Biochemist: The target is a sigma-70 factor of the ECF subfamily, from Sphingomonadaceae; such proteins direct RNA polymerase to promoters. The site is awkward: helices crowded with arginines, which want acids or hydrogen-bonding partners, next to leucines, alanines and tyrosines, which want nonpolar or aromatic cover. How does one small binder serve both?

Structural biologist: That is what each mutation probes. The structures and binding outcomes we discuss all come from a prediction model, not from the bench.

Biochemist: The binder is a nanobody, numbered sequentially along its chain. Here are the sequences.

Target: MLETCSDSAINAENRPSSCGDEAGETKRRLVRTELAYCYQRYRSMATRRLRDEIMADDAMQTFALKALEHFEQLRDAEAVQAWLRRLFEATLIDLGTRCQRDVASGRPNAAEL
Starting binder: QVQLQESGGGLVQAGGSLRLSCAASGSISGFNDMGWYRQAPGKQRELVAVILPGFKIYADSVKGRFTISRDNAKNTVYLQMDSLRPEDTAVYYCNADSPSRGDEEYWGQGTQVTVSS

Structure prediction before any mutation:
């Protein structure tokens, strides 16, 4: 039990309390599993886009963390790949923008290899 | 059936260090996904760190201060916590998951970490 609790789940088990239901637990594990399978491919994509392995690793950390924190937004198992792709793209855009040193200099990250 | 037991928690002053251990009753080489979560009183459980095949993920609040690792020979997962802050005070839970082990997820009972100013 670590599901959306009806009444006593917060005090009945030694597991961390969660209001996730059976579908939520399934989503969390599905996202985690899919991340493990696709991580290296996305990391390669991030490295090509950012042209900086340190920034790519930072982007992958942010992407994976968001996926594991927001898994309940996944509609169903068939959508996991598309959902992760959208999250990945959004993460790259956000981190590229927030890297003020690279963005403020007017150089893409690849110019700093 | 695997059982996870955390240890290494305790009281420590801000700036100090602790190393949490999570001992499994069986081999952890078959677990793909292992990690640490924490829950402070009145708050929801939050991810601290996860180790997956080929990479590690850390919550933003602990990056650069915490390090997750695993030692399959000892069937143990570790969380090295450095530069501890009062906001790190929580019960820390170990978690493990693997499709190849009957598609079951396991949680430890938790260990208290208290960081005083």
């Amino acid at each position: 039990m670590l599901e959306t609790c009806s009444d006593s789940a917060i005090n009945a088990e030694n597991r961390p309390s969660s209001c996730g239901d059976e579908a939520g637990e399934t989503k969390r594990r599905l996202v985690r599993t899919e991340l493990a399978y696709c991580y290296q491919r996305y990391r390669s994509m991030a490295t090509r886009r950012l042209r900086d392995e340190i920034m790519a690793d930072d982007a992958m950390q942010t992407f994976a963390l968001k996926a594991l924190e927001h898994f309940e937004q996944l509609r169903d198992a068939e959508a996991v790949q598309a959902w992760l792709r959208r999250l990945f793209e959004a993460t790259l855009i956000d981190l590229g923008t927030r890297c003020q040193r690279d963005v403020a200099s007017g150089r893409p990250n690849a110019a700093e290899l | 059936q695997v059982q996870l037991q955390e240890s290494g928690g305790g009281l420590v002053q801000a700036g100090g260090s602790l190393r949490l251990s999570c001992a499994a009753s069986g081999s952890i080489s078959g677990f793909n996904d292992m990690g640490w979560y924490r829950q402070a009183p009145g708050k929801q459980r939050e991810l601290v760190a996860v180790i997956l095949p080929g990479f590690k993920i850390y919550a933003d609040s602990v990056k650069g201060r915490f390090t997750i690792s695993r030692d399959n020979a000892k069937n143990t997962v570790y969380l090295q916590m450095d530069s501890l802050r009062p906001e790190d005070t929580a019960v820390y839970y170990c978690n493990a998951d693997s499709p190849s082990r009957g598609d079951e997820e396991y949680w430890g009972q938790g260990t208290q970490v208290t960081v005083s100013s």

Biochemist: First step: E104S, in CDR3. The binder's E104 only grazes the target's R29. If we introduced E104S, should we expect the binder to improve?

Structural biologist: No, no meaningful change is predicted, so the start remains the running best. S104 does form a backbone hydrogen bond to target R29. Probably little shifts because the glutamate's side chain was doing little there.

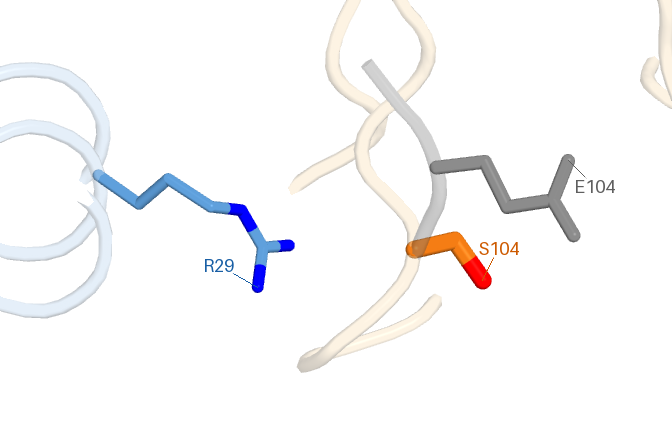
E104S in close-up, with the old side chain gray, the new one orange and target residue R29 blue. These views use one predicted model apiece and draw its polar contacts as dashes; the text counts only contacts that most of the models share.

Biochemist: Next, I57L+Y58P+E104S. In CDR2, I57 sits against target A64, L65 and L68, while Y58 gives a backbone hydrogen bond to target Q61. E104 is as before. Would the trio tighten or loosen the grip on the target?

Structural biologist: Neither, by the prediction, and the running best stands. L57 covers Q61, A64 and L65 but leaves L68. P58 loses the hydrogen bond, plausibly because proline limits what the backbone can offer, and S104 has only slight contact with R29. Binder R45 gains a salt bridge with target E25, while D33 and D97 lose theirs with R32. The contacts don't show why this balances out.

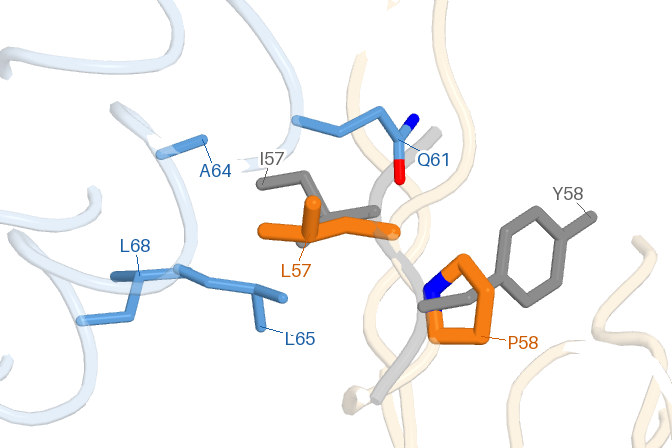
I57L and Y58P beside target residues Q61, A64, L65 and L68.

Biochemist: A59F is next, at the end of CDR2, where A59 has marginal contact with target L65. Does the A59F variant bind the target less well than the running best?

Structural biologist: Yes, less well, according to the model, so A59 stays. F59 lies against L65 and E69, and the backbone hydrogen bond to target R29 passes from D103 to G102. My inference is that a bulky nonpolar ring gains little beside a charged glutamate.

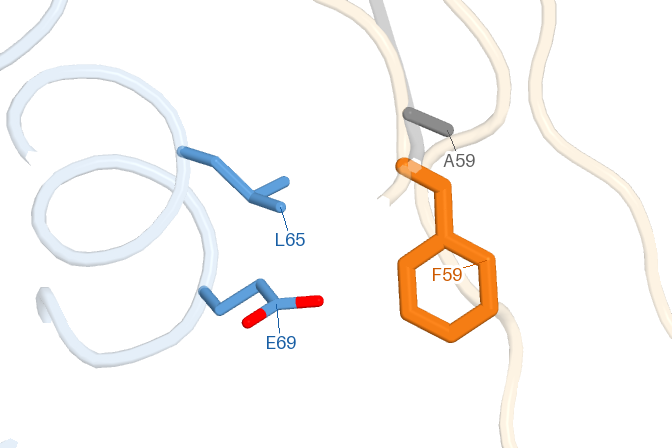
A59F beside target residues L65 and E69.

Biochemist: Now D103W, in CDR3. D103 supplies that backbone hydrogen bond to target R29. If we introduced D103W, should we expect a better binder?

Structural biologist: No, a steep decline is predicted, and D103 is kept. W103 finds no lasting contact with the target, and the whole pose shifts. Tryptophan's bulk is probably hard to accommodate here.

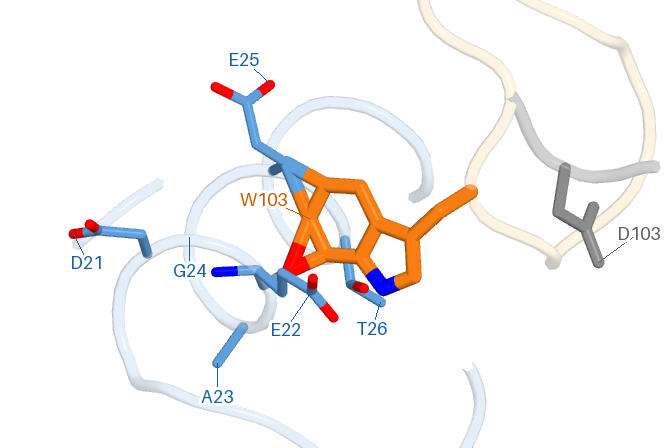
D103W, with the old binder laid onto the new pose, near target residues D21, E22, A23, G24, E25 and T26.

Biochemist: Step five is F55R, in CDR2. F55 rests on target L35 and Y39. Would F55R tighten or loosen the grip?

Structural biologist: Loosen it, the model predicts, so F55 remains. R55 still lies against Y39 and forms a hydrogen bond to Q40, but it gives up L35 and comes close to target R43. Two positive charges near each other are a likely cost.

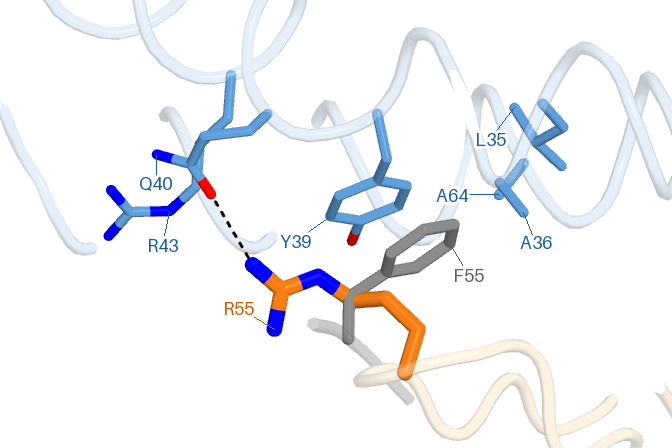
F55R beside target residues L35, A36, Y39, Q40, R43 and A64.

Biochemist: Then D33W+N95Q. Both old residues serve target R32: D33 in CDR1 by a salt bridge, N95 in CDR3 by a hydrogen bond. Does this double variant bind less well than the running best?

Structural biologist: Yes, it is predicted to be weaker, and neither mutation is kept. W33 covers R32 and L68, but Q95 hardly meets R32. D97 also loses its salt bridge with target R29, though binder K63 gains one with D58. The likely problem is that the arginines lose polar and acidic partners; the pair can't tell us which mutation matters more.

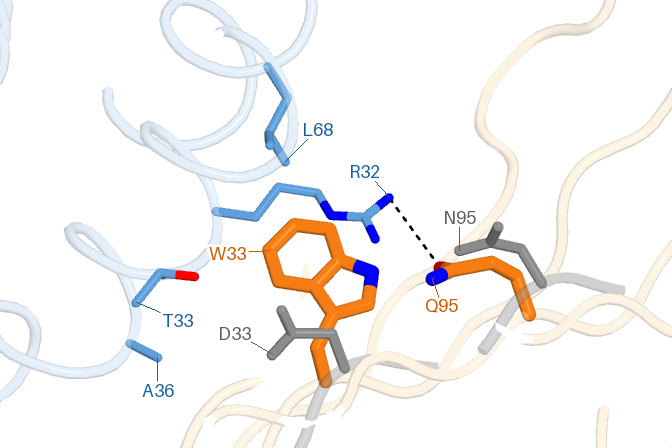
D33W and N95Q beside target residues R32, T33, A36 and L68.

Biochemist: F55W+D103N returns to two familiar positions: F55 against target L35 and Y39, and D103 with its backbone hydrogen bond to R29. If we introduced both, should the binder improve?

Structural biologist: No, expect a decline, on the model's evidence; the start is still the running best. Yet W55 reaches L35, Y39, M60, F63 and A64, N103 keeps the backbone hydrogen bond, and binder L52 newly touches L35 and A36. More contact, weaker predicted binding: the contacts don't explain it.

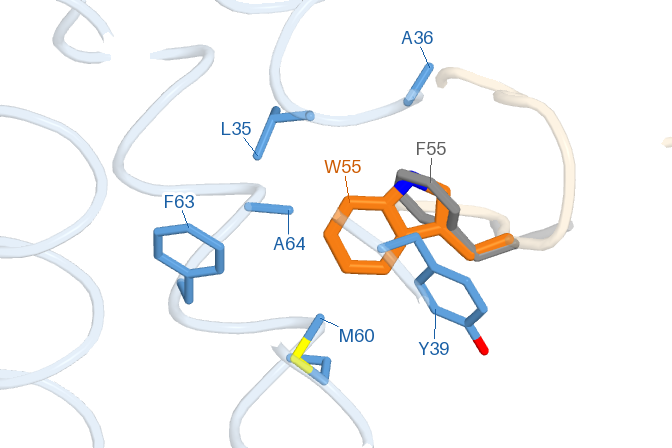
F55W beside target residues L35, A36, Y39, M60, F63 and A64.

Biochemist: Now P53F+F55Y, both in CDR2. P53 covers target A36, and F55 covers L35 and Y39. Would they tighten or loosen the grip?

Structural biologist: Tighten it, by the prediction, so both mutations are carried forward in a new running best. F53 still covers A36, while Y55 lies against Y39 and R43. The pose shifts, with binder R45 now in a salt bridge with target E25 and L52 against L35. Tyrosine may suit this spot because it keeps an aromatic ring and adds a polar group near an arginine, but the two mutations came together.

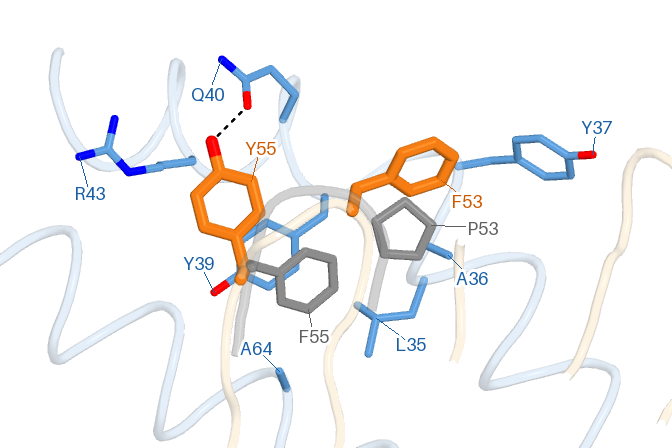
P53F and F55Y beside target residues L35, A36, Y37, Y39, Q40, R43 and A64.

Biochemist: On that background, take D33S+L52I+N95D. D33 now has only light contact with target R32, T33 and A36; L52 sits on L35; N95 hydrogen-bonds to R32. Does the triple variant bind less well than the running best?

Structural biologist: No, it is expected to bind better, and all three are kept. S33 hydrogen-bonds to R32, D95 forms a salt bridge with it, and I52 spreads over L35, A36 and Y39. In the shifted pose, binder Y37 hydrogen-bonds to target R28 and V50 reaches R32, though F53 leaves A36 and D97 loses its salt bridge with R29. An acid facing an arginine is a sensible match at 95, but no single mutation can claim the gain.

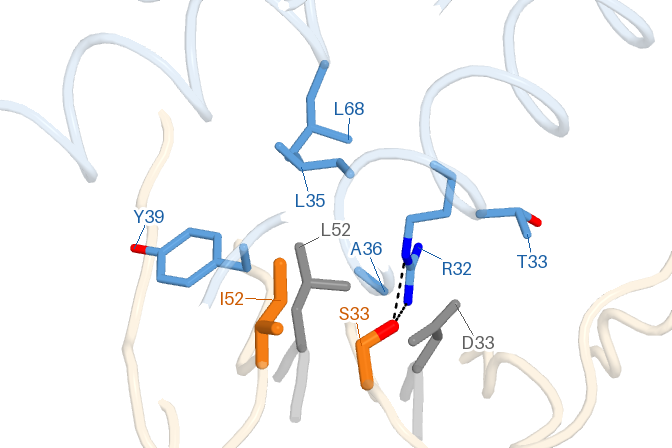
D33S and L52I beside target residues R32, T33, L35, A36, Y39 and L68.

Biochemist: S33D would restore the original aspartate alone. S33 currently hydrogen-bonds to target R32. If we introduced S33D, should we expect improvement?

Structural biologist: No, the prediction is a decline, so S33 stays. D33 makes only glancing contact with R32 and A36, and the pose moves. V50 loses R32, and binder R101 loses a salt bridge with target E34. Opposite charge alone evidently doesn't secure a partner; serine's small polar side chain seems to fit this pose better.

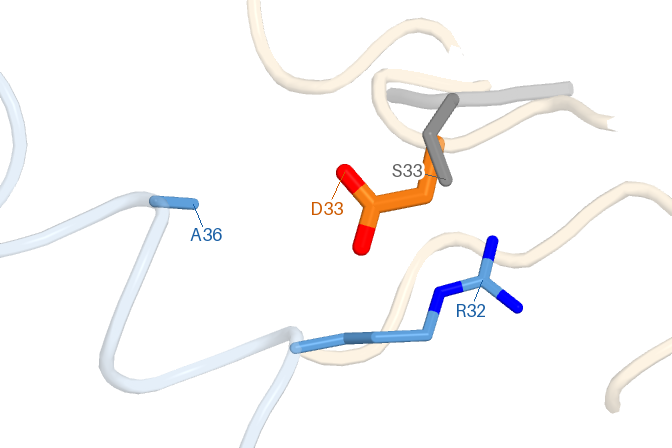
S33D, with the old binder laid onto the new pose, beside target residues R32 and A36.

Biochemist: S100T, in CDR3, is a small change. S100 just brushes target Y37. Would S100T tighten or loosen the grip?

Structural biologist: Neither, likely, says the model, and S100 is retained. T100 meets Y37 just as lightly, though D97 now rests against R32. The residues are similar in size and polarity, and the position carries little contact either way.

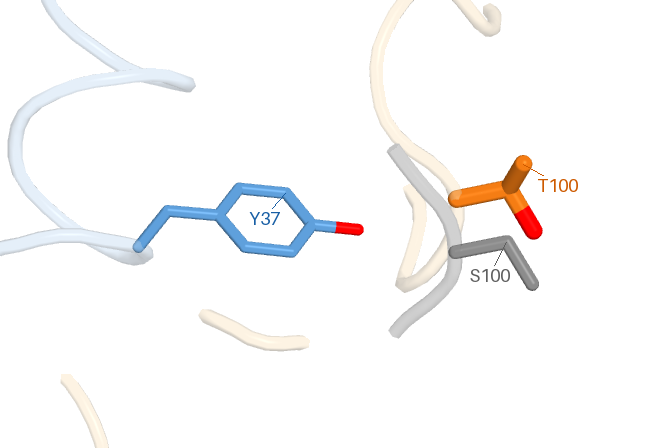
S100T beside target residue Y37.

Biochemist: Next, M34D+Y55M. M34, in CDR1, has slight contact with target R32, and Y55 lies on Y39 and R43. Does this variant bind less well than the running best?

Structural biologist: Yes, far less well, as predicted, so both old residues stay. The model can't place this variant reliably, so there are no new contacts to interpret. The pair adds a charge at 34 and removes an aromatic ring at 55; either could be to blame.

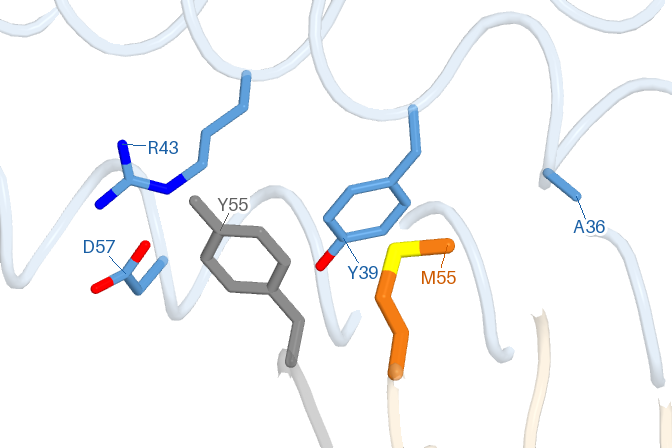
Y55M beside target residues A36, Y39, R43 and D57.

Biochemist: Then I52K+D103E. I52 covers target L35, A36 and Y39, while D103 lightly touches R29. If we introduced them, should the binder improve?

Structural biologist: No, a severe loss is predicted, and the running best is unchanged. Again the placement is too uncertain to read contacts. A charged lysine suits the nonpolar surface under I52 poorly, which is a plausible cause, but D103E came with it.

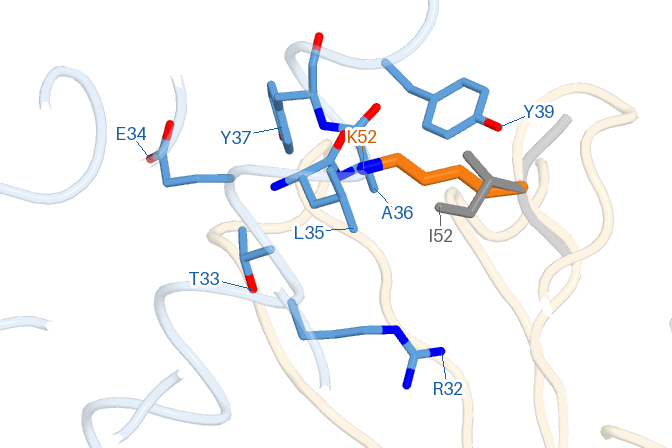
I52K, with the variant laid onto the earlier design's pose, beside target residues R32, T33, E34, L35, A36, Y37 and Y39.

Biochemist: D97I swaps an acid for a nonpolar residue in CDR3, beside all those arginines. D97 now rests on target T33. Would D97I tighten or loosen the grip?

Structural biologist: Tighten it, by the model's reckoning, so I97 joins the running best. I97 lies against R29 and R32, and D103 now touches T33. Binder R101 gives up its contacts with E34 and Y37. D97 no longer had a salt bridge to lose, and isoleucine can probably use the nonpolar stretches of the arginine side chains.

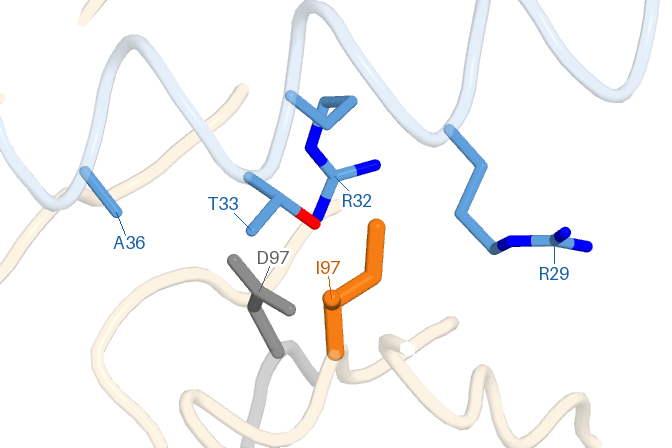
D97I beside target residues R29, R32, T33 and A36.

Biochemist: Now N32I+S33V+Y55F. N32 skims target A36 and Y37; S33 hydrogen-bonds to R32 through both backbone and side chain; Y55 covers Y39 and R43. Does this triple variant bind less well than the running best?

Structural biologist: Yes, much less well in the prediction, and none is adopted. I32 sits on A36, V33 on R32 and A36, and F55 on Y39, Q40 and R43. E105 gains a salt bridge with R32, but binder Y37 loses its hydrogen bond to R28, and V50 leaves R32. The surface is greasier yet has fewer hydrogen bonds, a likely cost near arginines, though the three mutations can't be separated.

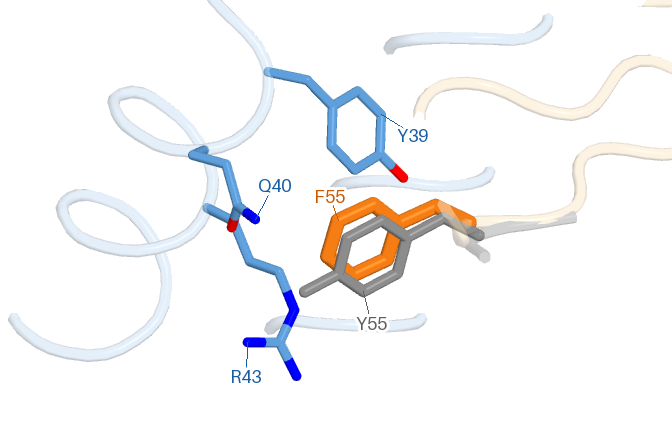
Y55F, with the old binder laid onto the new pose, beside target residues Y39, Q40 and R43.

Biochemist: S33V+P99L tests valine again, this time with a CDR3 change. S33 has the same two hydrogen bonds to target R32, and P99 sits on Y37. If we introduced this pair, should we expect a better binder?

Structural biologist: No, a large decline is predicted, so S33 and P99 remain. V33 scarcely contacts R32 and A36, while L99 covers T33 and Y37. E105 gains a salt bridge with R32, but binder Y37 loses its hydrogen bonds to R28 and R32, and R45 loses its salt bridge with E25. Valine can't replace serine's side-chain hydrogen bond, which may contribute, but P99L is not excluded.

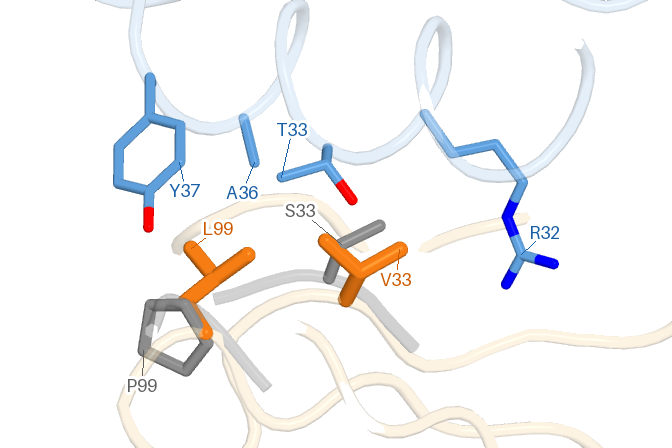
S33V and P99L beside target residues R32, T33, A36 and Y37.

Biochemist: Finally, S33M+I52M+G102I. S33 holds target R32, I52 covers L35, A36 and Y39, and G102 has no steady contact. Would these tighten or loosen the grip?

Structural biologist: Neither, likely, on the model's account, so the running best stands. M33 covers T33, A36 and Y37; M52 keeps the contacts of I52; I102 still finds no steady partner. M34 adds a backbone hydrogen bond to R32, which may offset the loss of S33's, while V50 leaves L68.

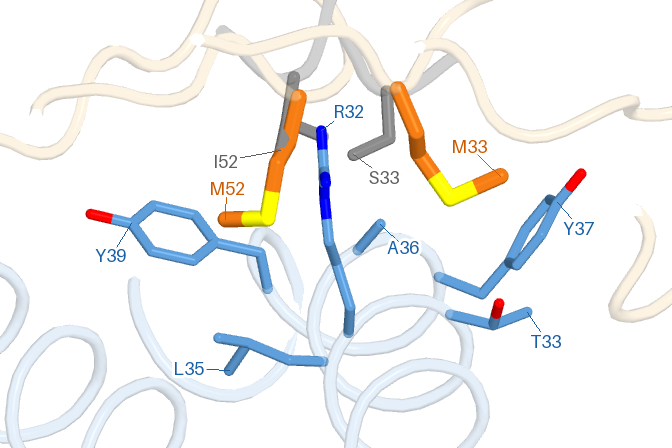
S33M and I52M, with the old binder laid onto the new pose, beside target residues R32, T33, L35, A36, Y37 and Y39.

Biochemist: So which design is best overall?

Structural biologist: The one from the D97I step. It carries D33S+L52I+P53F+F55Y+N95D+D97I and is predicted to bind far better than the start.

Final binder: QVQLQESGGGLVQAGGSLRLSCAASGSISGFNSMGWYRQAPGKQRELVAVIIFGYKIYADSVKGRFTISRDNAKNTVYLQMDSLRPEDTAVYYCDAISPSRGDEEYWGQGTQVTVSS

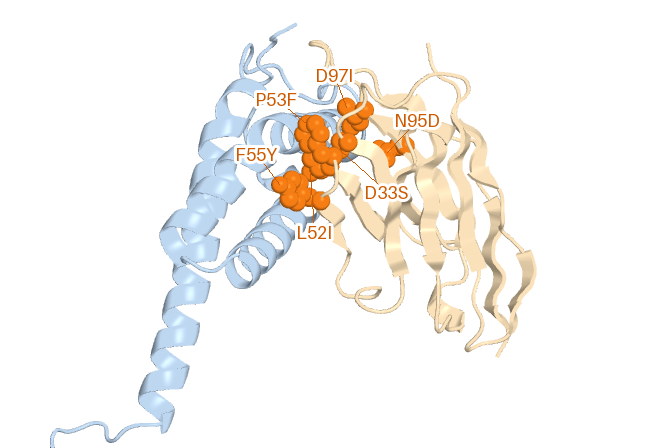
The whole final complex, with the target pale blue, the binder pale orange and the side chains that differ from the start shown as orange spheres.

Biochemist: What does this target want from a binder?

Structural biologist: The predictions favor matching each patch with its own chemistry. For the arginines, they favor an acid at 95 for R32, with E105 and binder Y37 serving R28. Small, polar S33 also serves R32. Aspartate there is worse in the later pose, and both valine combinations fail, yet methionine is tolerated in company, so serine isn't strictly essential. R45 can pair with target E25.

For the nonpolar patch, they favor I52 over L35, A36 and Y39, with I57 and V50 alongside. Methionine at 52 also appears acceptable, while lysine came with a collapse. At 55, tyrosine is the best choice seen: arginine alone is worse, and the tryptophan, methionine and later phenylalanine combinations all decline. At 97, isoleucine beats aspartate, so not every position near an arginine needs an acid.

What to avoid: tryptophan at 103, phenylalanine at 59, and positive charge at 55. Positions 100 and 104 tolerate change, so they offer little leverage. F53 arrived with a gain but has no listed contact in the final complex, so its own value remains open.